The target is a lysozyme inhibitor LprI-like N-terminal domain-containing protein, modelled with this sequence: MRLAISVMLSLTAFWSNSVLAQGYSDEYNKCLNTSYGEIGTIKKCVEKELKNQEKLLNKAYKGYINKNVVNQSSIEQQHKLWLNRVDQKCYLKVTSAYMAVKQFKCVLEMTIERTYYYQTK

The starting binder is a nanobody (VHH) of 119 residues: EVQLVESGGGVVQPGRSLRLSCAASGFISIVDILSWVRQAPGKGLEWIGDIQASGNTNYNPSLKSLVTISRDDSTNTLYLQMNSLRAEDTAIYYCAKSDRSNPGEFDLWGKGTLVTVSS

In silico complex, binder last:
Amino acid sequence: MRLAISVMLSLTAFWSNSVLAQGYSDEYNKCLNTSYGEIGTIKKCVEKELKNQEKLLNKAYKGYINKNVVNQSSIEQQHKLWLNRVDQKCYLKVTSAYMAVKQFKCVLEMTIERTYYYQTK
Amino acid sequence: EVQLVESGGGVVQPGRSLRLSCAASGFISIVDILSWVRQAPGKGLEWIGDIQASGNTNYNPSLKSLVTISRDDSTNTLYLQMNSLRAEDTAIYYCAKSDRSNPGEFDLWGKGTLVTVSS
């Protein structure tokens, strides 16, 4: 029963909104596939997907607080600590366009992972 | 769209403190950097400092002991606390937005708020 429920939920989430905490949107993948490796186009793909994933993160974060109202202050503190880990992990002092894209991809990946954390707790 | 609106400027006596506010309307990303910049009469732009979504700050070393930058995530508001104001702090104070890929290249500016330090 538990395995069957998990499979049903995964399939429903996959097709209904195109964005899951564990994965990138179909729009993002299509954007990358039509970029032909051009770095400026890739950067735009990453920026658009980050904006999309941040909206999902914010929704998941607010939902997590609403389910745990008595722990709101602690959750807000942990979220600030997570933002600091993003800074430490993703903020590399590099000056190329390629490395700038790598920074935004790092933030994107951490955002997806944090959304999943809030959705599954 | 995002807008930045500064407030809190005015005439203040030397030696006093002043807190400026910058209200951000619209979406501010975790990769965005919010900065304070000032321009004294007849002078160029002087960067004061910035703040990231985490609350981490960077300051102009010449101003670091006189200013504090903070943000309130619940109201999407950036603050500049200035202490021991001097006549040379007379300037238009702007808040500005950039992102981590192009720090110091501001893509959005407020209209500014005038601070006059005068007896």

Residues are numbered sequentially along each chain, not by an antibody scheme. The site is mostly helical. It includes a hydrophobic surface formed by target Leu50, Trp82, Leu83, Phe104 and Val107, the charged residues Lys43, Glu47, Glu54 and Asp87, and Tyr91 in a loop. The binder's CDR1 lies against Glu54 and the hydrophobic surface, CDR2 faces Leu83, Asn84 and Asp87, and CDR3 reaches from Asp87 to Lys43. All structures here are computed, and each effect on binding is a judgment from a model's scoring of the interface, not a measurement. Every variant is made from, and compared with, the best design so far, called the incumbent.

Gln52Ala, in CDR2, leaves computed binding about the same. The glutamine only grazes target Asp87 and Tyr91, and alanine keeps a marginal contact with Asp87, so shortening the side chain seems to give up little. The starting design remains the incumbent.

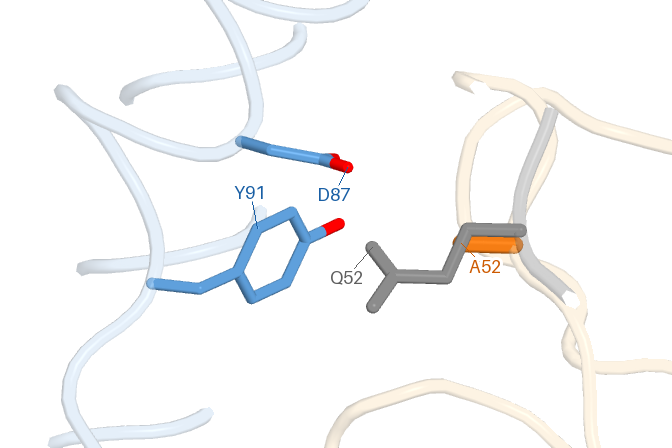
Gln52Ala is shown beside target Asp87 and Tyr91, with the old side chain in gray, the new one in orange and target residues in blue. Each close-up shows one of several predicted models, with close polar atoms joined by dashes; the text goes by what most predictions agree on, which may be fewer bonds.

Gly104Arg, in CDR3, gives a better predicted binder. Neither glycine nor arginine makes a lasting contact with the target, so the contacts do not explain the gain. The variant becomes the incumbent, and Arg104 is carried forward.

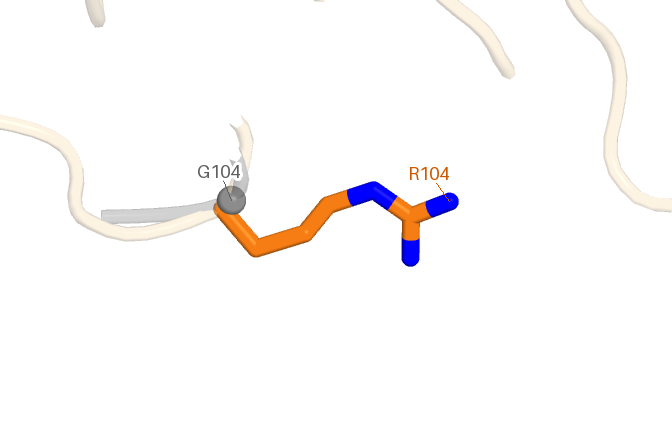
Gly104Arg is shown with no target residue near enough to draw.

Ser101Asp, in CDR3, has a strongly negative predicted effect. The serine hydrogen-bonds to target Lys43 and rests against Ala100 and Phe104. Aspartate keeps that packing and forms a salt bridge with Lys43, but it also brings a negative charge close to target Glu47, and binder Ser54 loses its contact with target Asn84. Repulsion and the cost of partly burying a carboxylate probably outweigh the new ion pair. Ser101 stays.

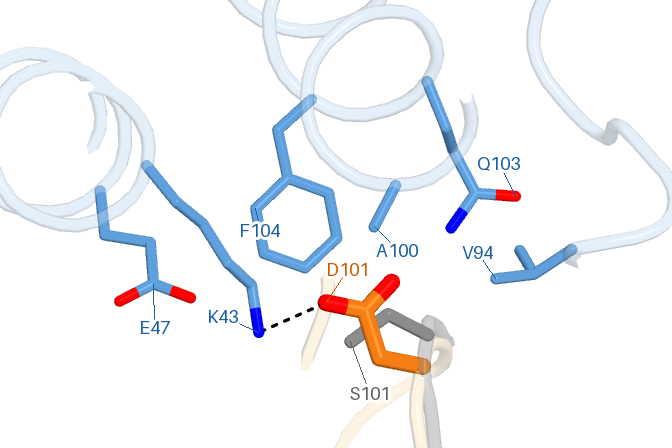
Ser101Asp is shown among target residues including Lys43, Glu47, Ala100 and Phe104.

With Asp99His, also in CDR3, computed binding goes down sharply. The aspartate sits near the like charge of target Glu47, an apparent liability, but it also lies against target Phe104. Histidine finds no stable contact, and the hydrogen bond from binder Ser101 to target Lys43 disappears. Asp99 may help hold the loop in shape, and it is retained.

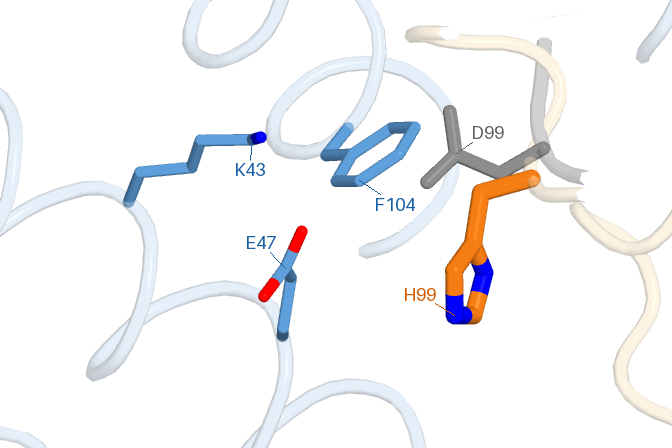
Asp99His is shown with target Lys43, Glu47 and Phe104.

The CDR2 variant Ser54His is far inferior by the score. Serine touches target Leu83 and Asn84 and hydrogen-bonds to Asp87. Histidine lies against the same residues without that bond, and binder Asn56 loses its hydrogen bonds to Asn84 and Asp87. The larger ring appears to disturb a closely fitted polar network, and the edit is dropped.

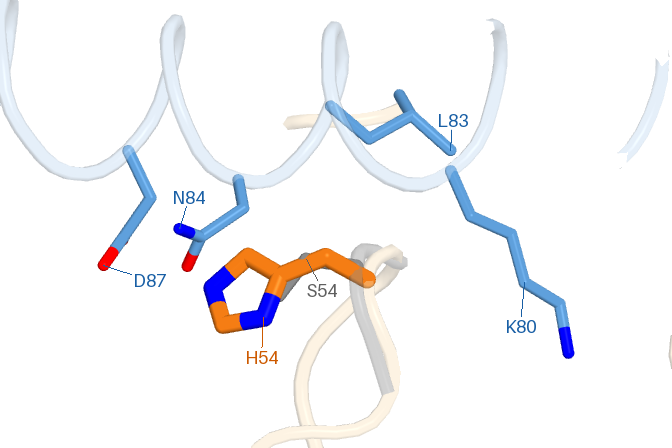
Ser54His is shown with target Lys80, Leu83, Asn84 and Asp87.

Val31Asn, in CDR1, makes a much poorer predicted binder. Valine nestles against target Leu50, Phe104 and Val107, whereas the asparagine variant cannot be placed on the target with confidence. Its contacts are therefore unknown, but a polar amide would be expected to suit this surface badly, since it must shed water with little prospect of a hydrogen bond in return. Val31 stays.

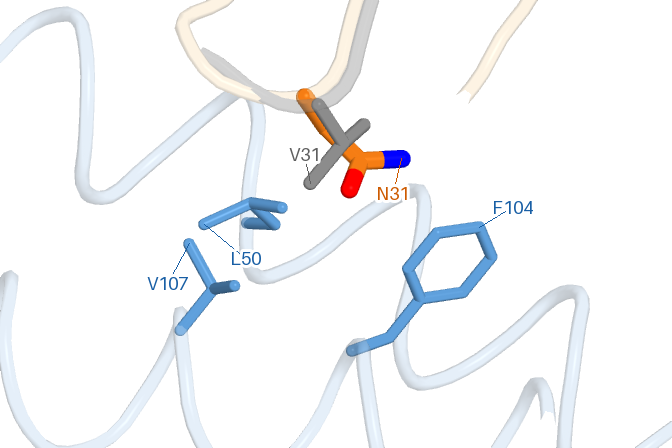
Val31Asn is shown with target Leu50, Phe104 and Val107.

For Arg100Trp+Asn102Arg, both in CDR3, the predicted effect is positive. Binder Arg100 forms a salt bridge with target Asp87 and leans on Tyr91. Tryptophan gives up the ion pair but spreads its broad ring over target Val86, Asp87, Cys90, Tyr91, Gln103 and Val107. Position 102 has no persistent contact before or after, and binder Ser101 loses its packing against target Ala100. The wider packing is a plausible source of the gain, although this variant alone cannot separate the edits. Both enter the new incumbent.

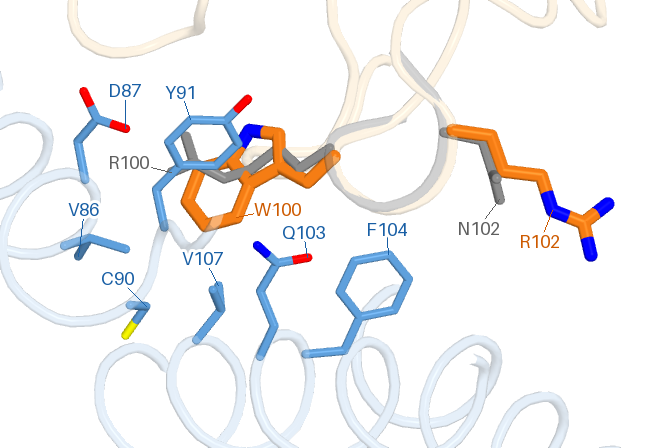
Arg100Trp+Asn102Arg is shown with target residues including Val86, Asp87, Cys90, Tyr91, Gln103 and Val107.

Phe27His+Ile30Pro, in CDR1, sends computed binding steeply down. Position 27 trades packing against target Lys51 and Glu54 for a hydrogen bond to Asn58. At position 30, proline still touches target Glu54 and Leu83 but loses the isoleucine's contacts with Trp82 and Val107. Having no amide hydrogen, it also cannot donate a backbone hydrogen bond to Glu54. Elsewhere, binder Ser54 leaves target Leu83, binder Asn56 loses its bond to target Asn84, and binder Arg102 approaches the like charge of target Lys43. Proline has the clearer chemical drawback, but either edit could contribute, and neither is kept.

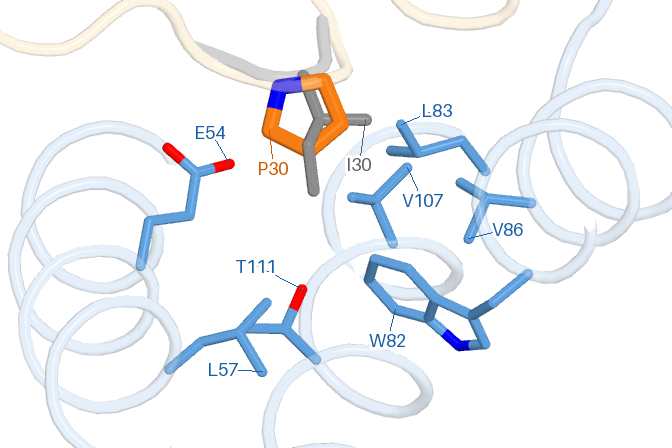
Ile30Pro is shown with target residues including Glu54, Trp82, Leu83 and Val107.

Gln52His is superior by the score. Where glutamine only brushes target Asp87 and Tyr91, histidine packs against both and hydrogen-bonds to Asp87. Binder Ser101 also regains its contact with target Ala100. A compact ring that can donate a hydrogen bond seems well matched to a carboxylate beside an aromatic residue. The neutral alanine result thus suggests that glutamine contributes little, without meaning that the position has nothing to offer. His52 joins the incumbent.

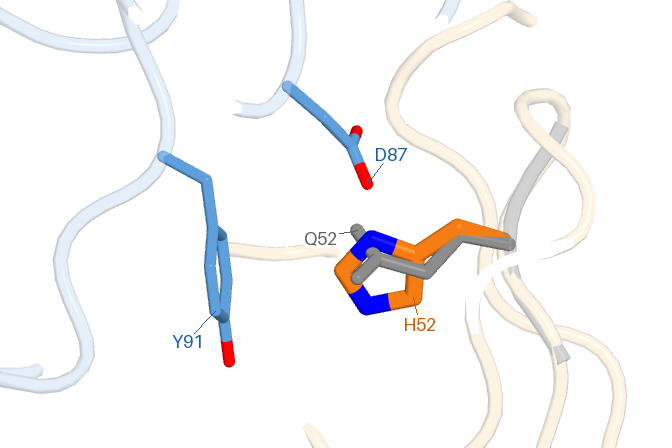
Gln52His is shown with target Asp87 and Tyr91.

Ile28His+Asn56His, spanning CDR1 and CDR2, is a poorer predicted binder. Position 28 loses a faint contact with target Glu54, and position 56 exchanges its hydrogen bond to target Asp87 for a glancing touch. The lost bond is the likelier cause, though the edits are not tested apart. The incumbent stands.

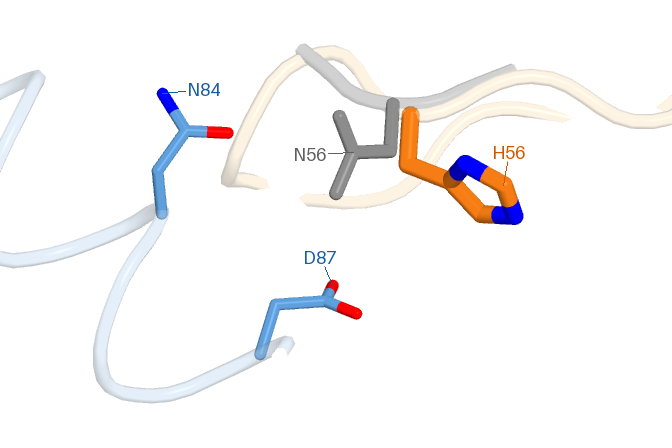
Asn56His is shown with target Asn84 and Asp87.

The predicted effect of Ser29Asn, in CDR1, is negative. Serine hydrogen-bonds to target Glu54, while asparagine merely skims Lys51 and Glu54, and binder Phe27 no longer rests on Lys51. Both side chains can donate hydrogen bonds, so the difference probably lies in length and geometry. Ser29 is kept.

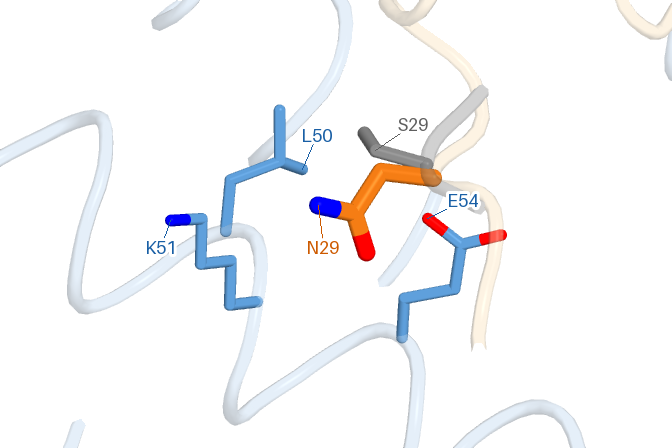
Ser29Asn is shown with target Leu50, Lys51 and Glu54.

Trp100Arg restores the starting residue at this CDR3 position, and computed binding goes down. Arginine recovers the salt bridge with target Asp87 but lacks the tryptophan's contacts with Val86, Cys90, Tyr91, Gln103 and Val107. Binder His52 also loses its hydrogen bond to Asp87 and its packing on Asp87 and Tyr91. Because Arg102 is still present, this variant isolates the value of tryptophan in the incumbent. Trp100 stays, and it appears both to cover the target and to support His52.

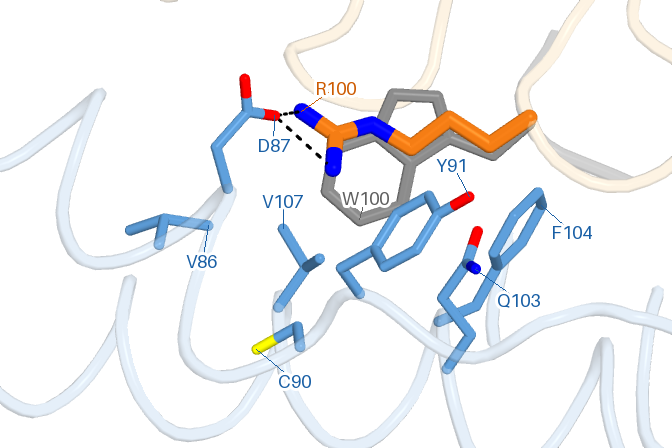
Trp100Arg is shown with target residues including Val86, Asp87, Cys90, Tyr91, Gln103 and Val107.

Ser54His, now made alongside His52 and Trp100, again has a strongly negative predicted effect. Both serine and histidine lie against target Leu83, Asn84 and Asp87, but only serine hydrogen-bonds to Asp87. The edit also costs binder His52 its packing against that aspartate. The same result in a different background strengthens the case for a small hydroxyl here, and Ser54 remains.

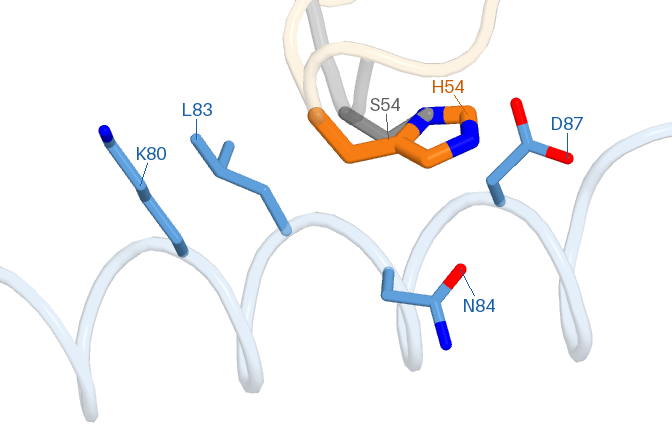
Ser54His is shown beside target Lys80, Leu83, Asn84 and Asp87.

His52Tyr+Asp99Pro, in CDR2 and CDR3, is far inferior by the score. Tyrosine keeps contact with target Tyr91 but loses both the hydrogen bond and the packing with Asp87. Proline removes the negative charge near target Glu47 yet makes no lasting contact, and binder Ser101 comes off target Ala100. The lost bond, an altered CDR3 backbone or both could be responsible. Neither edit is carried forward.

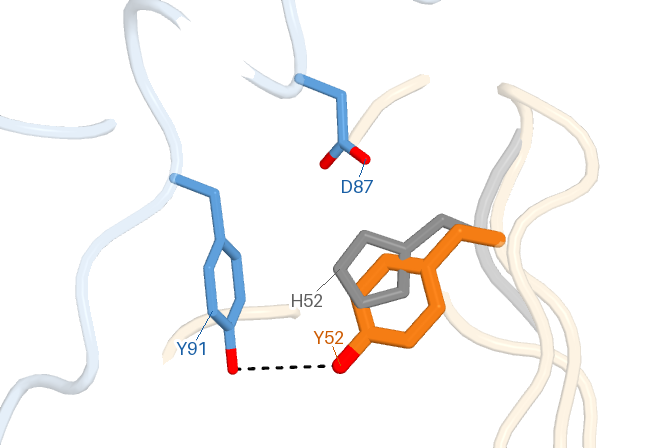
His52Tyr is shown with target Asp87 and Tyr91.

Ser54Tyr+Ser101His, in CDR2 and CDR3, yields a poorer predicted binder. Tyr54 retains contact with target Leu83 and Asn84 but neither packs against nor bonds to Asp87. His101 replaces the hydrogen bond to target Lys43 with one to the backbone of Thr95, and it lies against Lys43, Thr95, Ser96, Ala97 and Ala100. A penalty at position 54 would agree with the Ser54His results, but the separate effect of His101 is unknown. Both serines stay.

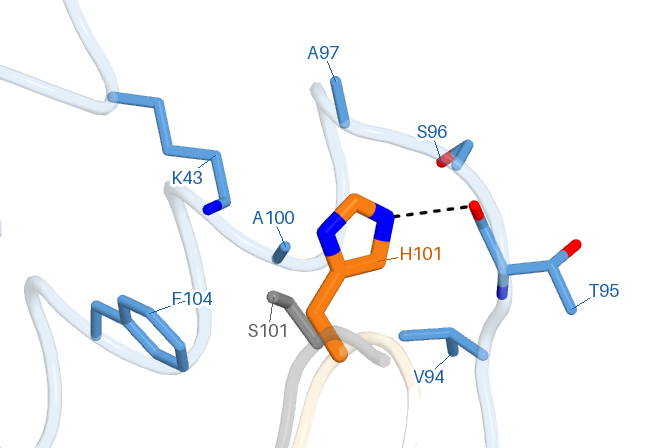
Ser101His is shown with target residues including Lys43, Thr95, Ser96, Ala97 and Ala100.

Ser101Phe is about level with the incumbent by the score. Phenylalanine forgoes the hydrogen bond to target Lys43 and instead packs against Lys43, Val94, Ser96, Ala97 and Ala100, while binder Phe27 gains contact with target Lys55. Added packing may offset the lost bond. Since a large ring is tolerated, the aspartate penalty more likely reflects charge than size. The incumbent is unchanged.

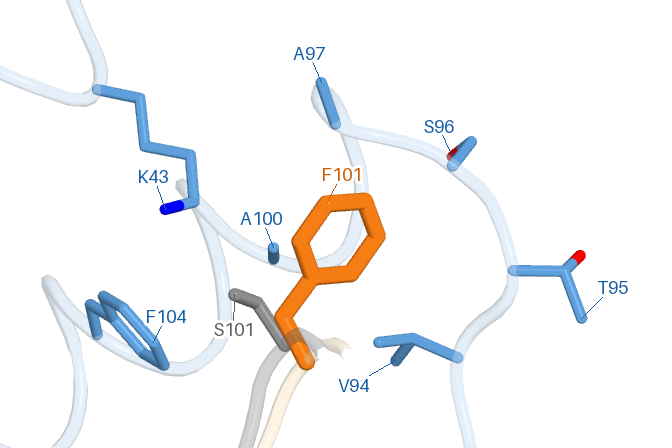
Ser101Phe is shown with target residues including Lys43, Val94, Ser96, Ala97 and Ala100.

With Asn56Pro, in CDR2, computed binding goes down. The asparagine's hydrogen bond to target Asp87 gives way to a marginal contact, and binder His52 and Ser54 both stop packing against that residue. Proline cannot donate the bond and may also shift the loop. Histidine at this position loses the same bond, which supports its importance. Asn56 is retained.

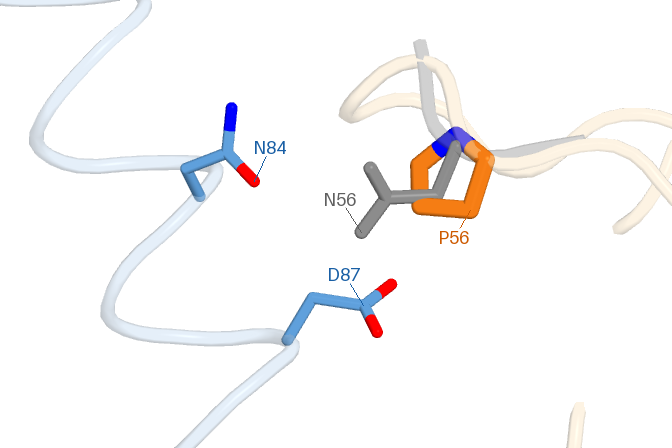
Asn56Pro is shown with target Asn84 and Asp87.

His52Ala has a negative predicted effect. Alanine scarcely reaches target Asp87, losing the histidine's hydrogen bond and its packing against Asp87 and Tyr91. A new contact between binder Phe27 and target Lys55 evidently does not compensate. Alanine is neutral in place of glutamine but costly in place of histidine, probably because only histidine has substantial contacts to lose. His52 stays.

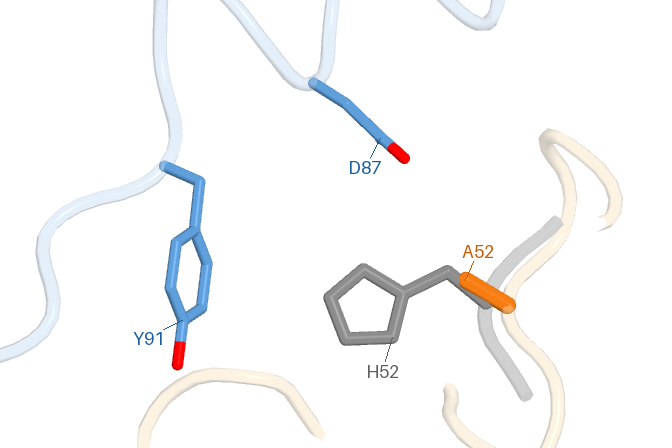
His52Ala is shown with target Asp87 and Tyr91.

The best design overall carries Gln52His+Arg100Trp+Asn102Arg+Gly104Arg. It is a far better predicted binder than the starting nanobody, and its interface is modelled with confidence.

Its sequence is: EVQLVESGGGVVQPGRSLRLSCAASGFISIVDILSWVRQAPGKGLEWIGDIHASGNTNYNPSLKSLVTISRDDSTNTLYLQMNSLRAEDTAIYYCAKSDWSRPREFDLWGKGTLVTVSS

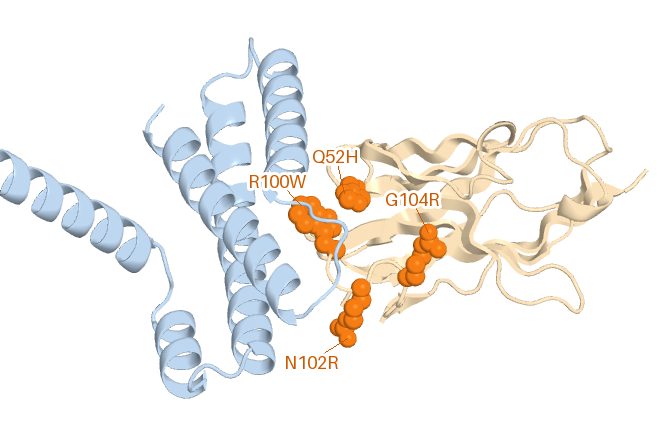
The whole final complex is shown with the target in pale blue, the binder in pale orange and the side chains that differ from the start as orange spheres.

Against this target, the predictions favor a binder that combines hydrophobic packing with well-placed hydrogen bonds to target Asp87 and Glu54. Around Asp87, they favor histidine at binder position 52, a small serine at 54 and asparagine at 56, together with tryptophan at 100, whose broad packing is preferred to an arginine salt bridge. In CDR1, they favor Ser29 and the Ile30 backbone as partners for target Glu54, with nonpolar side chains at 27, 30 and 31, although only Val31 of these three is tested alone. In CDR3, Asp99 is best retained despite the nearby target Glu47, and position 101 accepts either serine or phenylalanine. Binder Arg104 helps the score without an evident contact, while the contribution of Arg102, near target Lys43 in the final model, is unresolved.

The predictions disfavor bulky rings at binder position 54, a polar amide at 31, a negative charge at 101, and edits that give up hydrogen bonds to target Glu54 or from CDR2 to target Asp87. Proline is disfavored at 56 and suspect at 30 and 99, where it appears only in paired edits.